# Designing a nanobody against a Zetaproteobacteria recombinase

The target is a resolvase/invertase-type recombinase catalytic domain-containing protein from Zetaproteobacteria.

Target sequence, possibly a single domain: MLRPAFTQHLADTLLAGKHVNLISPHGRGRRQTLLDLETLLDDVVVRKIDLKREQNKWQSWLEDTLILSVQVIVIIHNFDVYFRSTIELDLERLSQQNNLTFLCIVEHEITHNVYSVQSIILPL

Starting nanobody, numbered sequentially rather than by an antibody scheme: EVQLVESGGGLVRAGGSLRLSCAASLRTSPGIVTVVGWFRQDPGKEREFVAAIQWGTGFTSYPDSVKGRFTISKDNARNAVYLQMNNLKPEDTAVYYCAVIFIGRYGNDRRIYWGQGTQVTVSS

This is the structural model for those sequences.
Amino acid sequence: MLRPAFTQHLADTLLAGKHVNLISPHGRGRRQTLLDLETLLDDVVVRKIDLKREQNKWQSWLEDTLILSVQVIVIIHNFDVYFRSTIELDLERLSQQNNLTFLCIVEHEITHNVYSVQSIILPL
Amino acid sequence: EVQLVESGGGLVRAGGSLRLSCAASLRTSPGIVTVVGWFRQDPGKEREFVAAIQWGTGFTSYPDSVKGRFTISKDNARNAVYLQMNNLKPEDTAVYYCAVIFIGRYGNDRRIYWGQGTQVTVSS
């Protein structure tokens, strides 16, 4: 595990239902840490969304997950795009669901958030 | 293999309480999310979600119709799940089913096992 203490803290935060913006500056190397994170997210559903690759049906797909009545951690890659384009994903409404927790991957600090969120910087 | 044994149903006056029990022989597996829950059904209608508890994390979920009146809990030592039903109303009259739901880590491959049901009748 590349960043064991950091990764455990991130997992504990997400499992407690706290939304996180993970600030991963370009070239910081987050891939292994996110893989390691998934090994710590036991007994929860993990959904992965990349806002640069897939833009249709995410709202409906996440609402179907709510029908399952299980804890879901949604990892959103390239979240910098969310505010600069027309994305059909109503995070204000979805963040009010107590079974959904968002981990949003950004390269820079987000100054306008539509829900309560912790900003965490990926360490070296 | 899953075996489900329900008990605790019966007749109660409005405003009263009942406690349903579900003994489940469960085997958990890595990468499988396990949920135990209660559903209810009026004749001729679809089963309605009532309560769920995620076996590994303890996360609980309720619809608004029972929130604050019903509480789901588990006992790991007995492999049992309980539904405490307080302030019962005539509209809570239904057959109540225990269910075990297995879900793949990424929300795929759902399997549901149902109990035989127990009648709850709430009189005015």

Every structure and change in binding described here is a computer prediction, not a measurement.

## 1. Arg105→Lys

The binder's Arg105, in CDR3, hydrogen-bonds to the backbone of target Glu38 and Leu41 and pairs backbones with target Val46. What does lysine do here?

Result: Predicted binding is stronger, and the mutation is kept. Lys105 preserves those bonds and also rests against Leu41 and Val46, suggesting that its slimmer tip fits better.

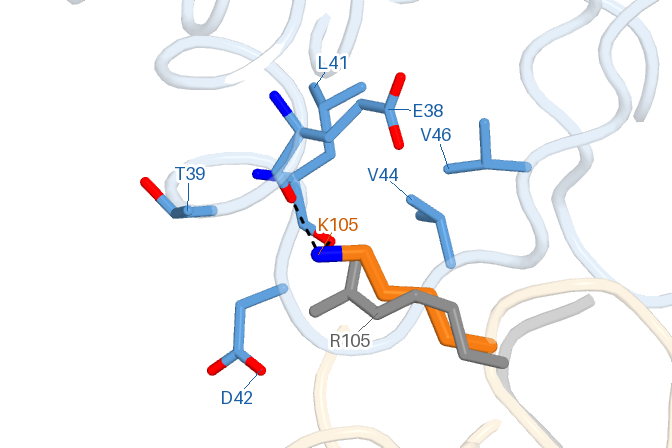
Arg105→Lys beside target Glu38, Leu41 and Val46, with the old side chain gray, the new one orange and target residues blue. Dashes in these pictures mark polar contacts in a single prediction; the text counts only contacts that most of the models share.

## 2. Gly56→Pro and Lys105→Ser

The backbone of Gly56, in CDR2, bonds to target Asp43, while binder Lys105 reaches target Glu38 and Leu41. How do proline and serine fare?

Result: The variant falls far behind the best design so far in the prediction. Pro56 touches Asp43 but has no amide hydrogen to donate, and Ser105 keeps only the backbone pairing with target Val46. Either loss of bonding could be responsible.

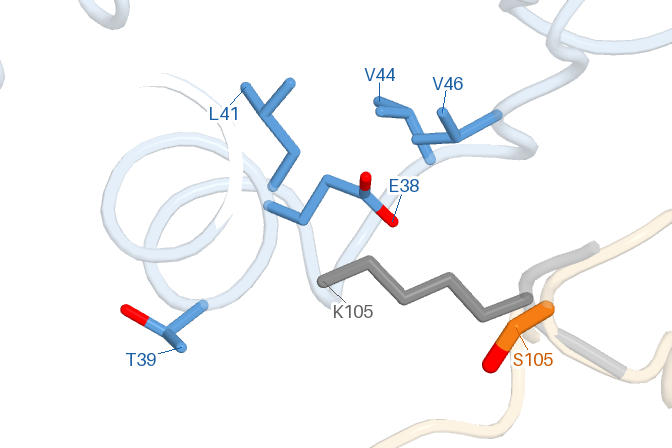
Lys105→Ser beside target Glu38, Leu41 and Val46.

## 3. Ser61→Ile and Phe102→Glu

Ser61, in CDR2, hydrogen-bonds to target Ser69; Phe102, in CDR3, makes no lasting contact. What happens with isoleucine and glutamate?

Result: This pair comes out ahead in the prediction, and both mutations carry forward. Ile61 trades Ser69 for target Val70, Gln71 and Asn99, and the backbone of binder Tyr62 bonds to target Asn98. Broader packing is a plausible cause, though Glu102, still without a stable contact, may contribute.

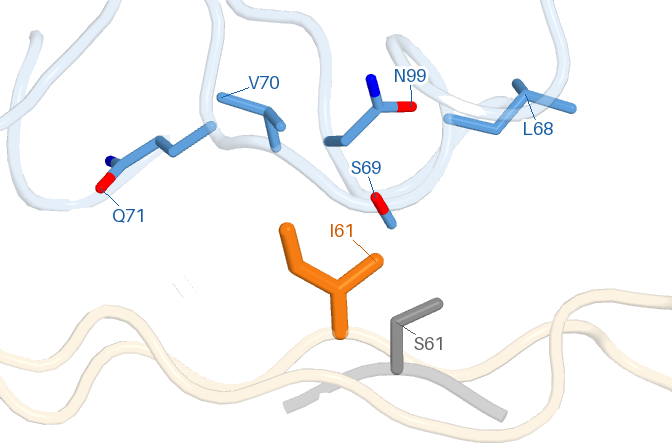
Ser61→Ile among target Ser69, Val70, Gln71 and Asn99.

## 4. Ala52→Tyr and Ile61→Tyr

In CDR2, Ala52 touches target Ser69, and Ile61 lies against target Val70, Gln71 and Asn99. What if both become tyrosine?

Result: Predicted binding is much weaker. Tyr52 still meets Ser69, but Tyr61 touches only target Asn98, and binder Phe49 loses target Leu68 and Ser69. The two rings may be too bulky for this patch.

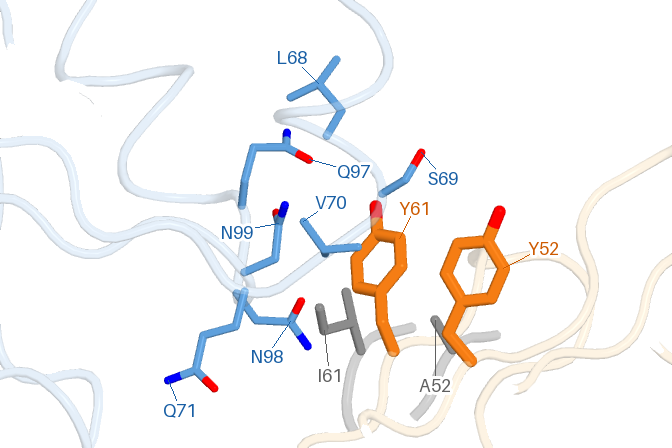
Ala52→Tyr and Ile61→Tyr near target Ser69, Val70 and Asn98.

## 5. Val35→Ser and Phe59→Tyr

Val35, in CDR1, contacts target Val70, and Phe59, in CDR2, contacts target Gln71. How does a hydroxyl at each position affect the design?

Result: The prediction puts it far behind. The binder cannot be placed reliably, so contacts offer no explanation. Making hydrophobic positions more polar may be costly.

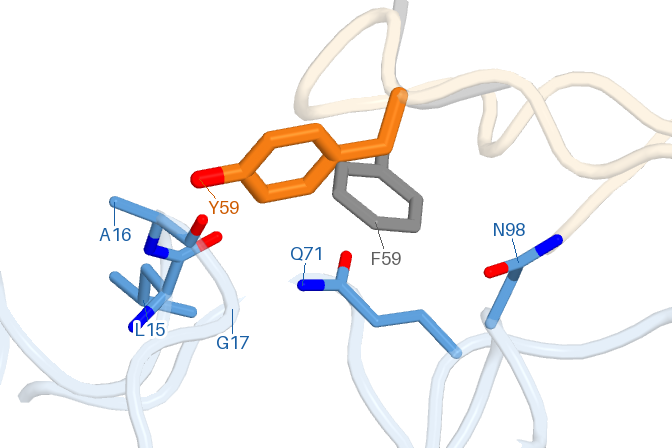
Phe59→Tyr near target Gln71 and Asn98, with the variant laid onto the earlier design's pose.

## 6. Lys105→Tyr and Tyr106→Trp

Binder Lys105 bonds to the target backbone at Glu38 and Leu41; its neighbour Tyr106 bonds to Glu38 and touches target Val46. What do larger aromatics do?

Result: Predicted binding weakens sharply. Tyr105 retains the backbone bonds and both rings touch Val46, but Trp106 makes no bond to Glu38. That loss, or the missing positive charge at 105, may outweigh the packing.

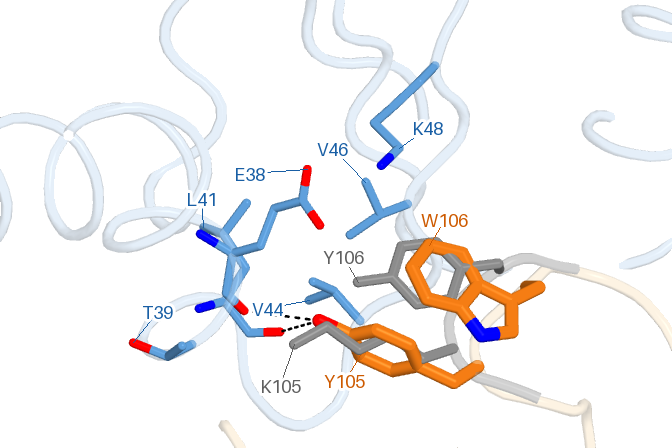
Lys105→Tyr and Tyr106→Trp beside target Glu38, Val44 and Val46.

## 7. Thr57→Val and Ile103→Leu

Thr57, in CDR2, rests on target Asp43, and Ile103, in CDR3, on target Val45. How do similarly sized replacements compare?

Result: They come out far behind in the prediction. Val57 adds a backbone bond to Asp43, Leu103 moves to target Val70, and binder Phe49, Ala52 and Ile61 lose contacts along target Leu68 to Val70. Those losses may matter, but gains elsewhere leave the cause unclear.

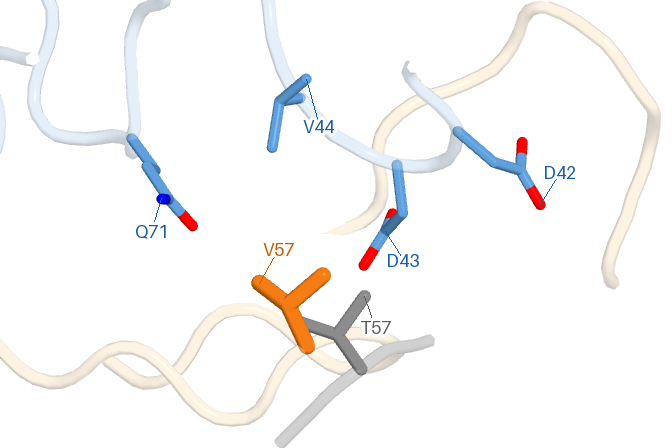
Thr57→Val near target Asp43 and Gln71.

## 8. Ala52→Ser and Gly56→His

Binder Ala52 sits against target Ser69, while binder Gly56 only grazes target Asp43. What follows from serine and histidine?

Result: Predicted binding is stronger, making this the best design so far. Ser52 hydrogen-bonds to the Ser69 backbone, and His56 leans on Asp43. In the binder's framework, Phe39 gains target Thr65, and Asp64 bonds to target Asn98. A small hydrogen-bond donor seems to suit position 52, but either mutation could supply the gain.

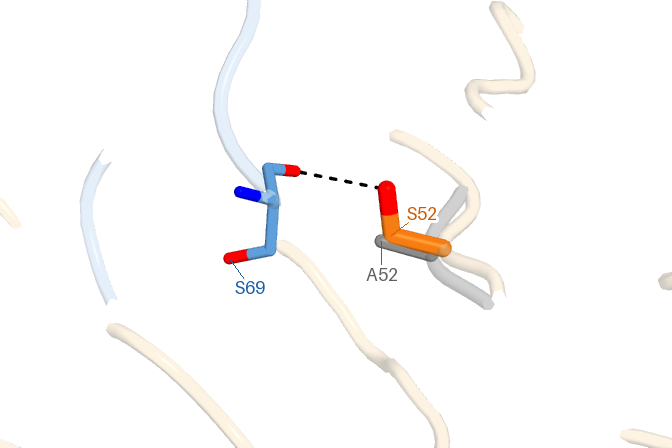
Ala52→Ser beside target Ser69.

## 9. Gly107→Ser and Ile112→Val

In CDR3, Gly107 brushes target Val45 and Trp61, and Ile112 contacts target Leu66. What if the first grows and the second shrinks?

Result: Predicted binding is about the same, and neither mutation is kept. Val112 still meets Leu66, and the Ser107 backbone bonds to target Arg47. Binder Lys105 and Tyr106 lose their bonds to target Glu38, perhaps cancelling the gain.

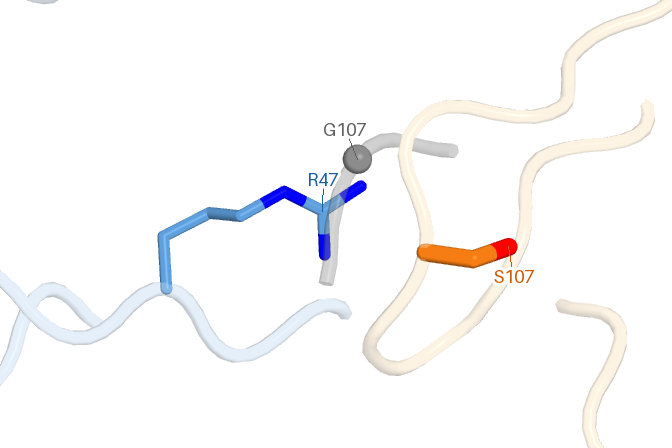
Gly107→Ser beside target Arg47, with the old binder laid onto the new pose.

## 10. Gln54→His and Thr57→Pro

Both CDR2 residues touch target Asp43, and Gln54 also bonds to its backbone. What do histidine and proline change?

Result: The prediction is roughly level, so the best design so far stands. His54 bonds to the backbone of target Asp43 and Gln71, while Pro57 and binder His56 largely let go of Asp43. These changes may offset each other.

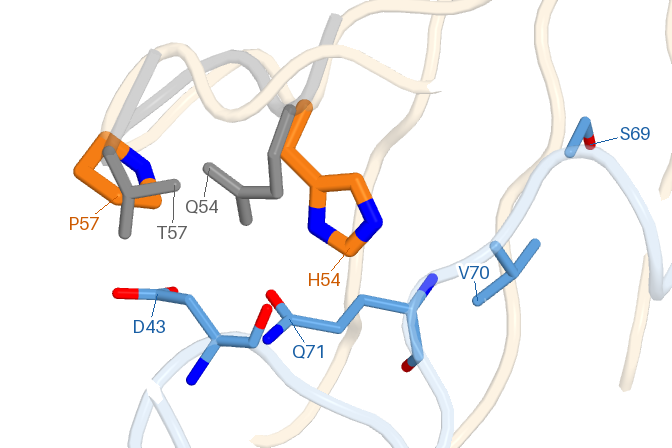
Gln54→His and Thr57→Pro near target Asp43 and Gln71.

## 11. Ser52→Arg and Lys105→Glu

Binder Ser52 and Lys105 bond to the target backbone, the former at Ser69 and the latter at Glu38 and Leu41. What happens when one gains a charge and the other reverses its own?

Result: Predicted binding is far weaker, with no dependable placement of the binder. Arginine may crowd Ser69, and glutamate probably cannot replace lysine as a donor to backbone carbonyls.

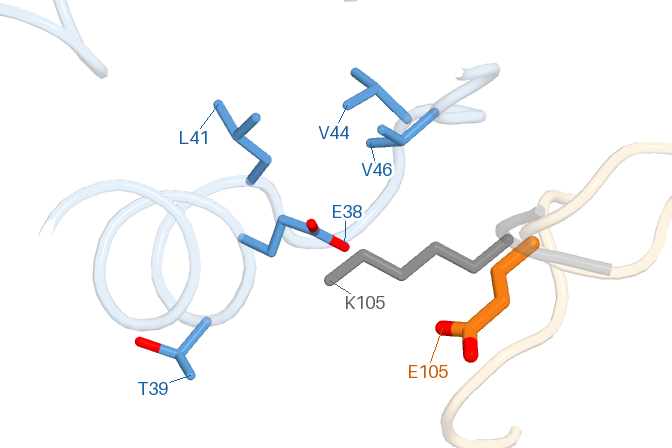
Lys105→Glu with target Glu38, Leu41 and Val46.

## 12. His56→Tyr

Binder His56 lies against target Asp43. How does a different ring compare?

Result: Little changes in predicted binding, and histidine stays. Tyr56 keeps the contact and adds a backbone bond to Asp43, while binder Ile103 loses target Val70. The position appears to accept either ring.

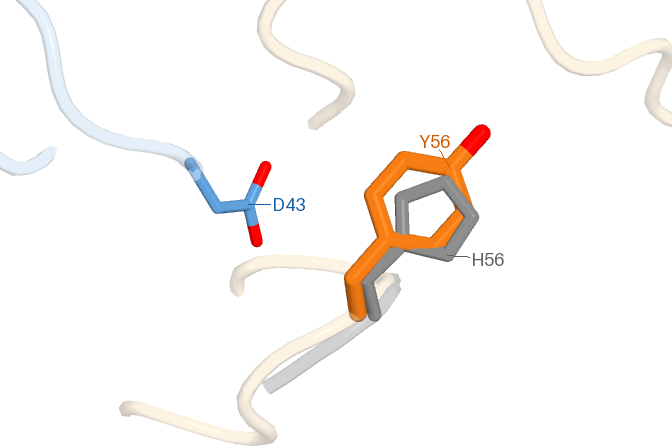
His56→Tyr beside target Asp43.

## 13. Gly107→Arg and Arg110→Tyr

In CDR3, Gly107 skims target Val45 and Trp61, and Arg110 forms a salt bridge with target Asp64. What comes of arginine at 107 and tyrosine at 110?

Result: In the prediction, this variant lands far behind. The Arg107 backbone bonds to target Arg47, and Tyr110 touches target Leu66. The lost salt bridge is a likely cost, as is reduced packing by binder Phe39 and Ile61.

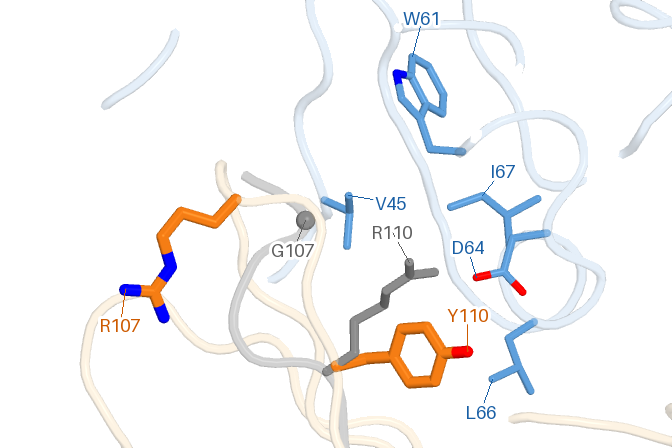
Gly107→Arg and Arg110→Tyr near target Trp61, Asp64 and Leu66.

## 14. Ile61→Arg and Gly104→Arg

Binder Ile61 contacts target Val70, Gln71, Asn98 and Asn99; Gly104, in CDR3, hardly reaches target Val45. What does arginine do at both sites?

Result: Much weaker binding is predicted. The binder shifts, Arg61 meets target Ser69 and Asn99, and Arg104 gains nothing. Binder Phe39, Phe49 and Ser52 lose contacts, suggesting that one or both long, charged side chains disturb the fit.

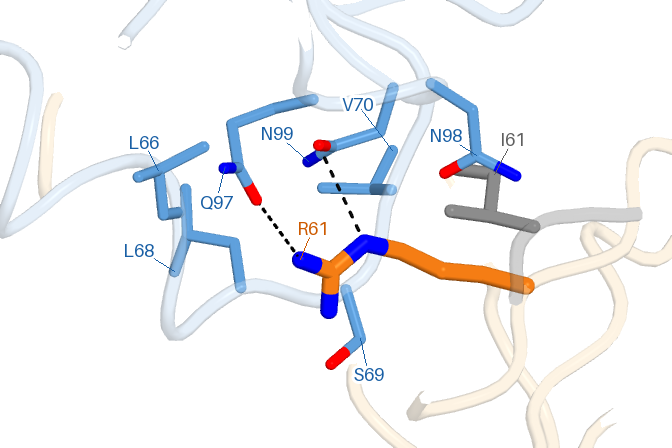
Ile61→Arg among target Ser69, Val70, Asn98 and Asn99.

## 15. Ile61→Ser and Lys105→Arg

Binder Ile61 spans the target loops around Val70 and Asn98, and binder Lys105 engages target Glu38, Leu41 and Val46. What if both revert to their starting residues?

Result: The reversal comes out far behind in the prediction. Ser61 only grazes target Ser69, and Arg105 keeps its hydrogen bonds without resting against Val46. Lost packing at both sites is a reasonable explanation.

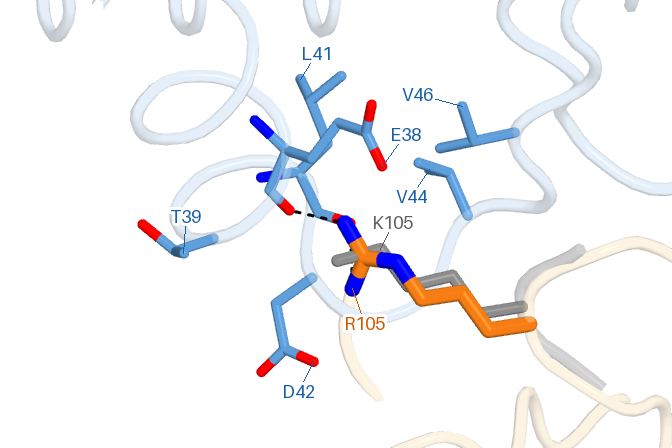
Lys105→Arg beside target Glu38, Leu41 and Val46.

## The overall best design

Variant 8 is the best overall, with far stronger predicted binding than the start and a confidently modelled interface. It carries Ala52→Ser, Gly56→His, Ser61→Ile, Phe102→Glu and Arg105→Lys.

Final sequence: EVQLVESGGGLVRAGGSLRLSCAASLRTSPGIVTVVGWFRQDPGKEREFVASIQWHTGFTIYPDSVKGRFTISKDNARNAVYLQMNNLKPEDTAVYYCAVIEIGKYGNDRRIYWGQGTQVTVSS

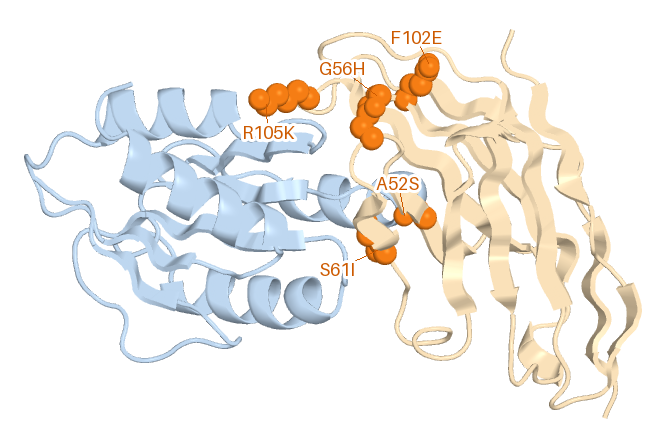
The final complex, with the target pale blue, the binder pale orange and side chains that differ from the start as orange spheres.

## What this target wants from a binder

In CDR3, the predictions favor lysine at 105, donating hydrogen bonds to the target backbone at Glu38 and Leu41. This is the only gain traced to a single mutation. They also favor keeping binder Tyr106 by target Glu38, binder Arg110 opposite target Asp64, and binder Ile103 against target Val45 and Val70.

In CDR2, they favor a small polar serine at 52 for target Ser69, histidine or tyrosine at 56 against target Asp43, and a branched, hydrophobic isoleucine at 61 between target Val70 and Asn99. Framework Phe39 and Phe49 add aromatic packing along target Thr65 to Ser69.

Changes to avoid, judged only from paired mutations, include tyrosine or arginine at binder positions 52 and 61; serine, glutamate or tyrosine at 105; and added polarity at 35 and 59. Extra backbone hydrogen bonds do not reliably strengthen predicted binding when existing contacts are lost.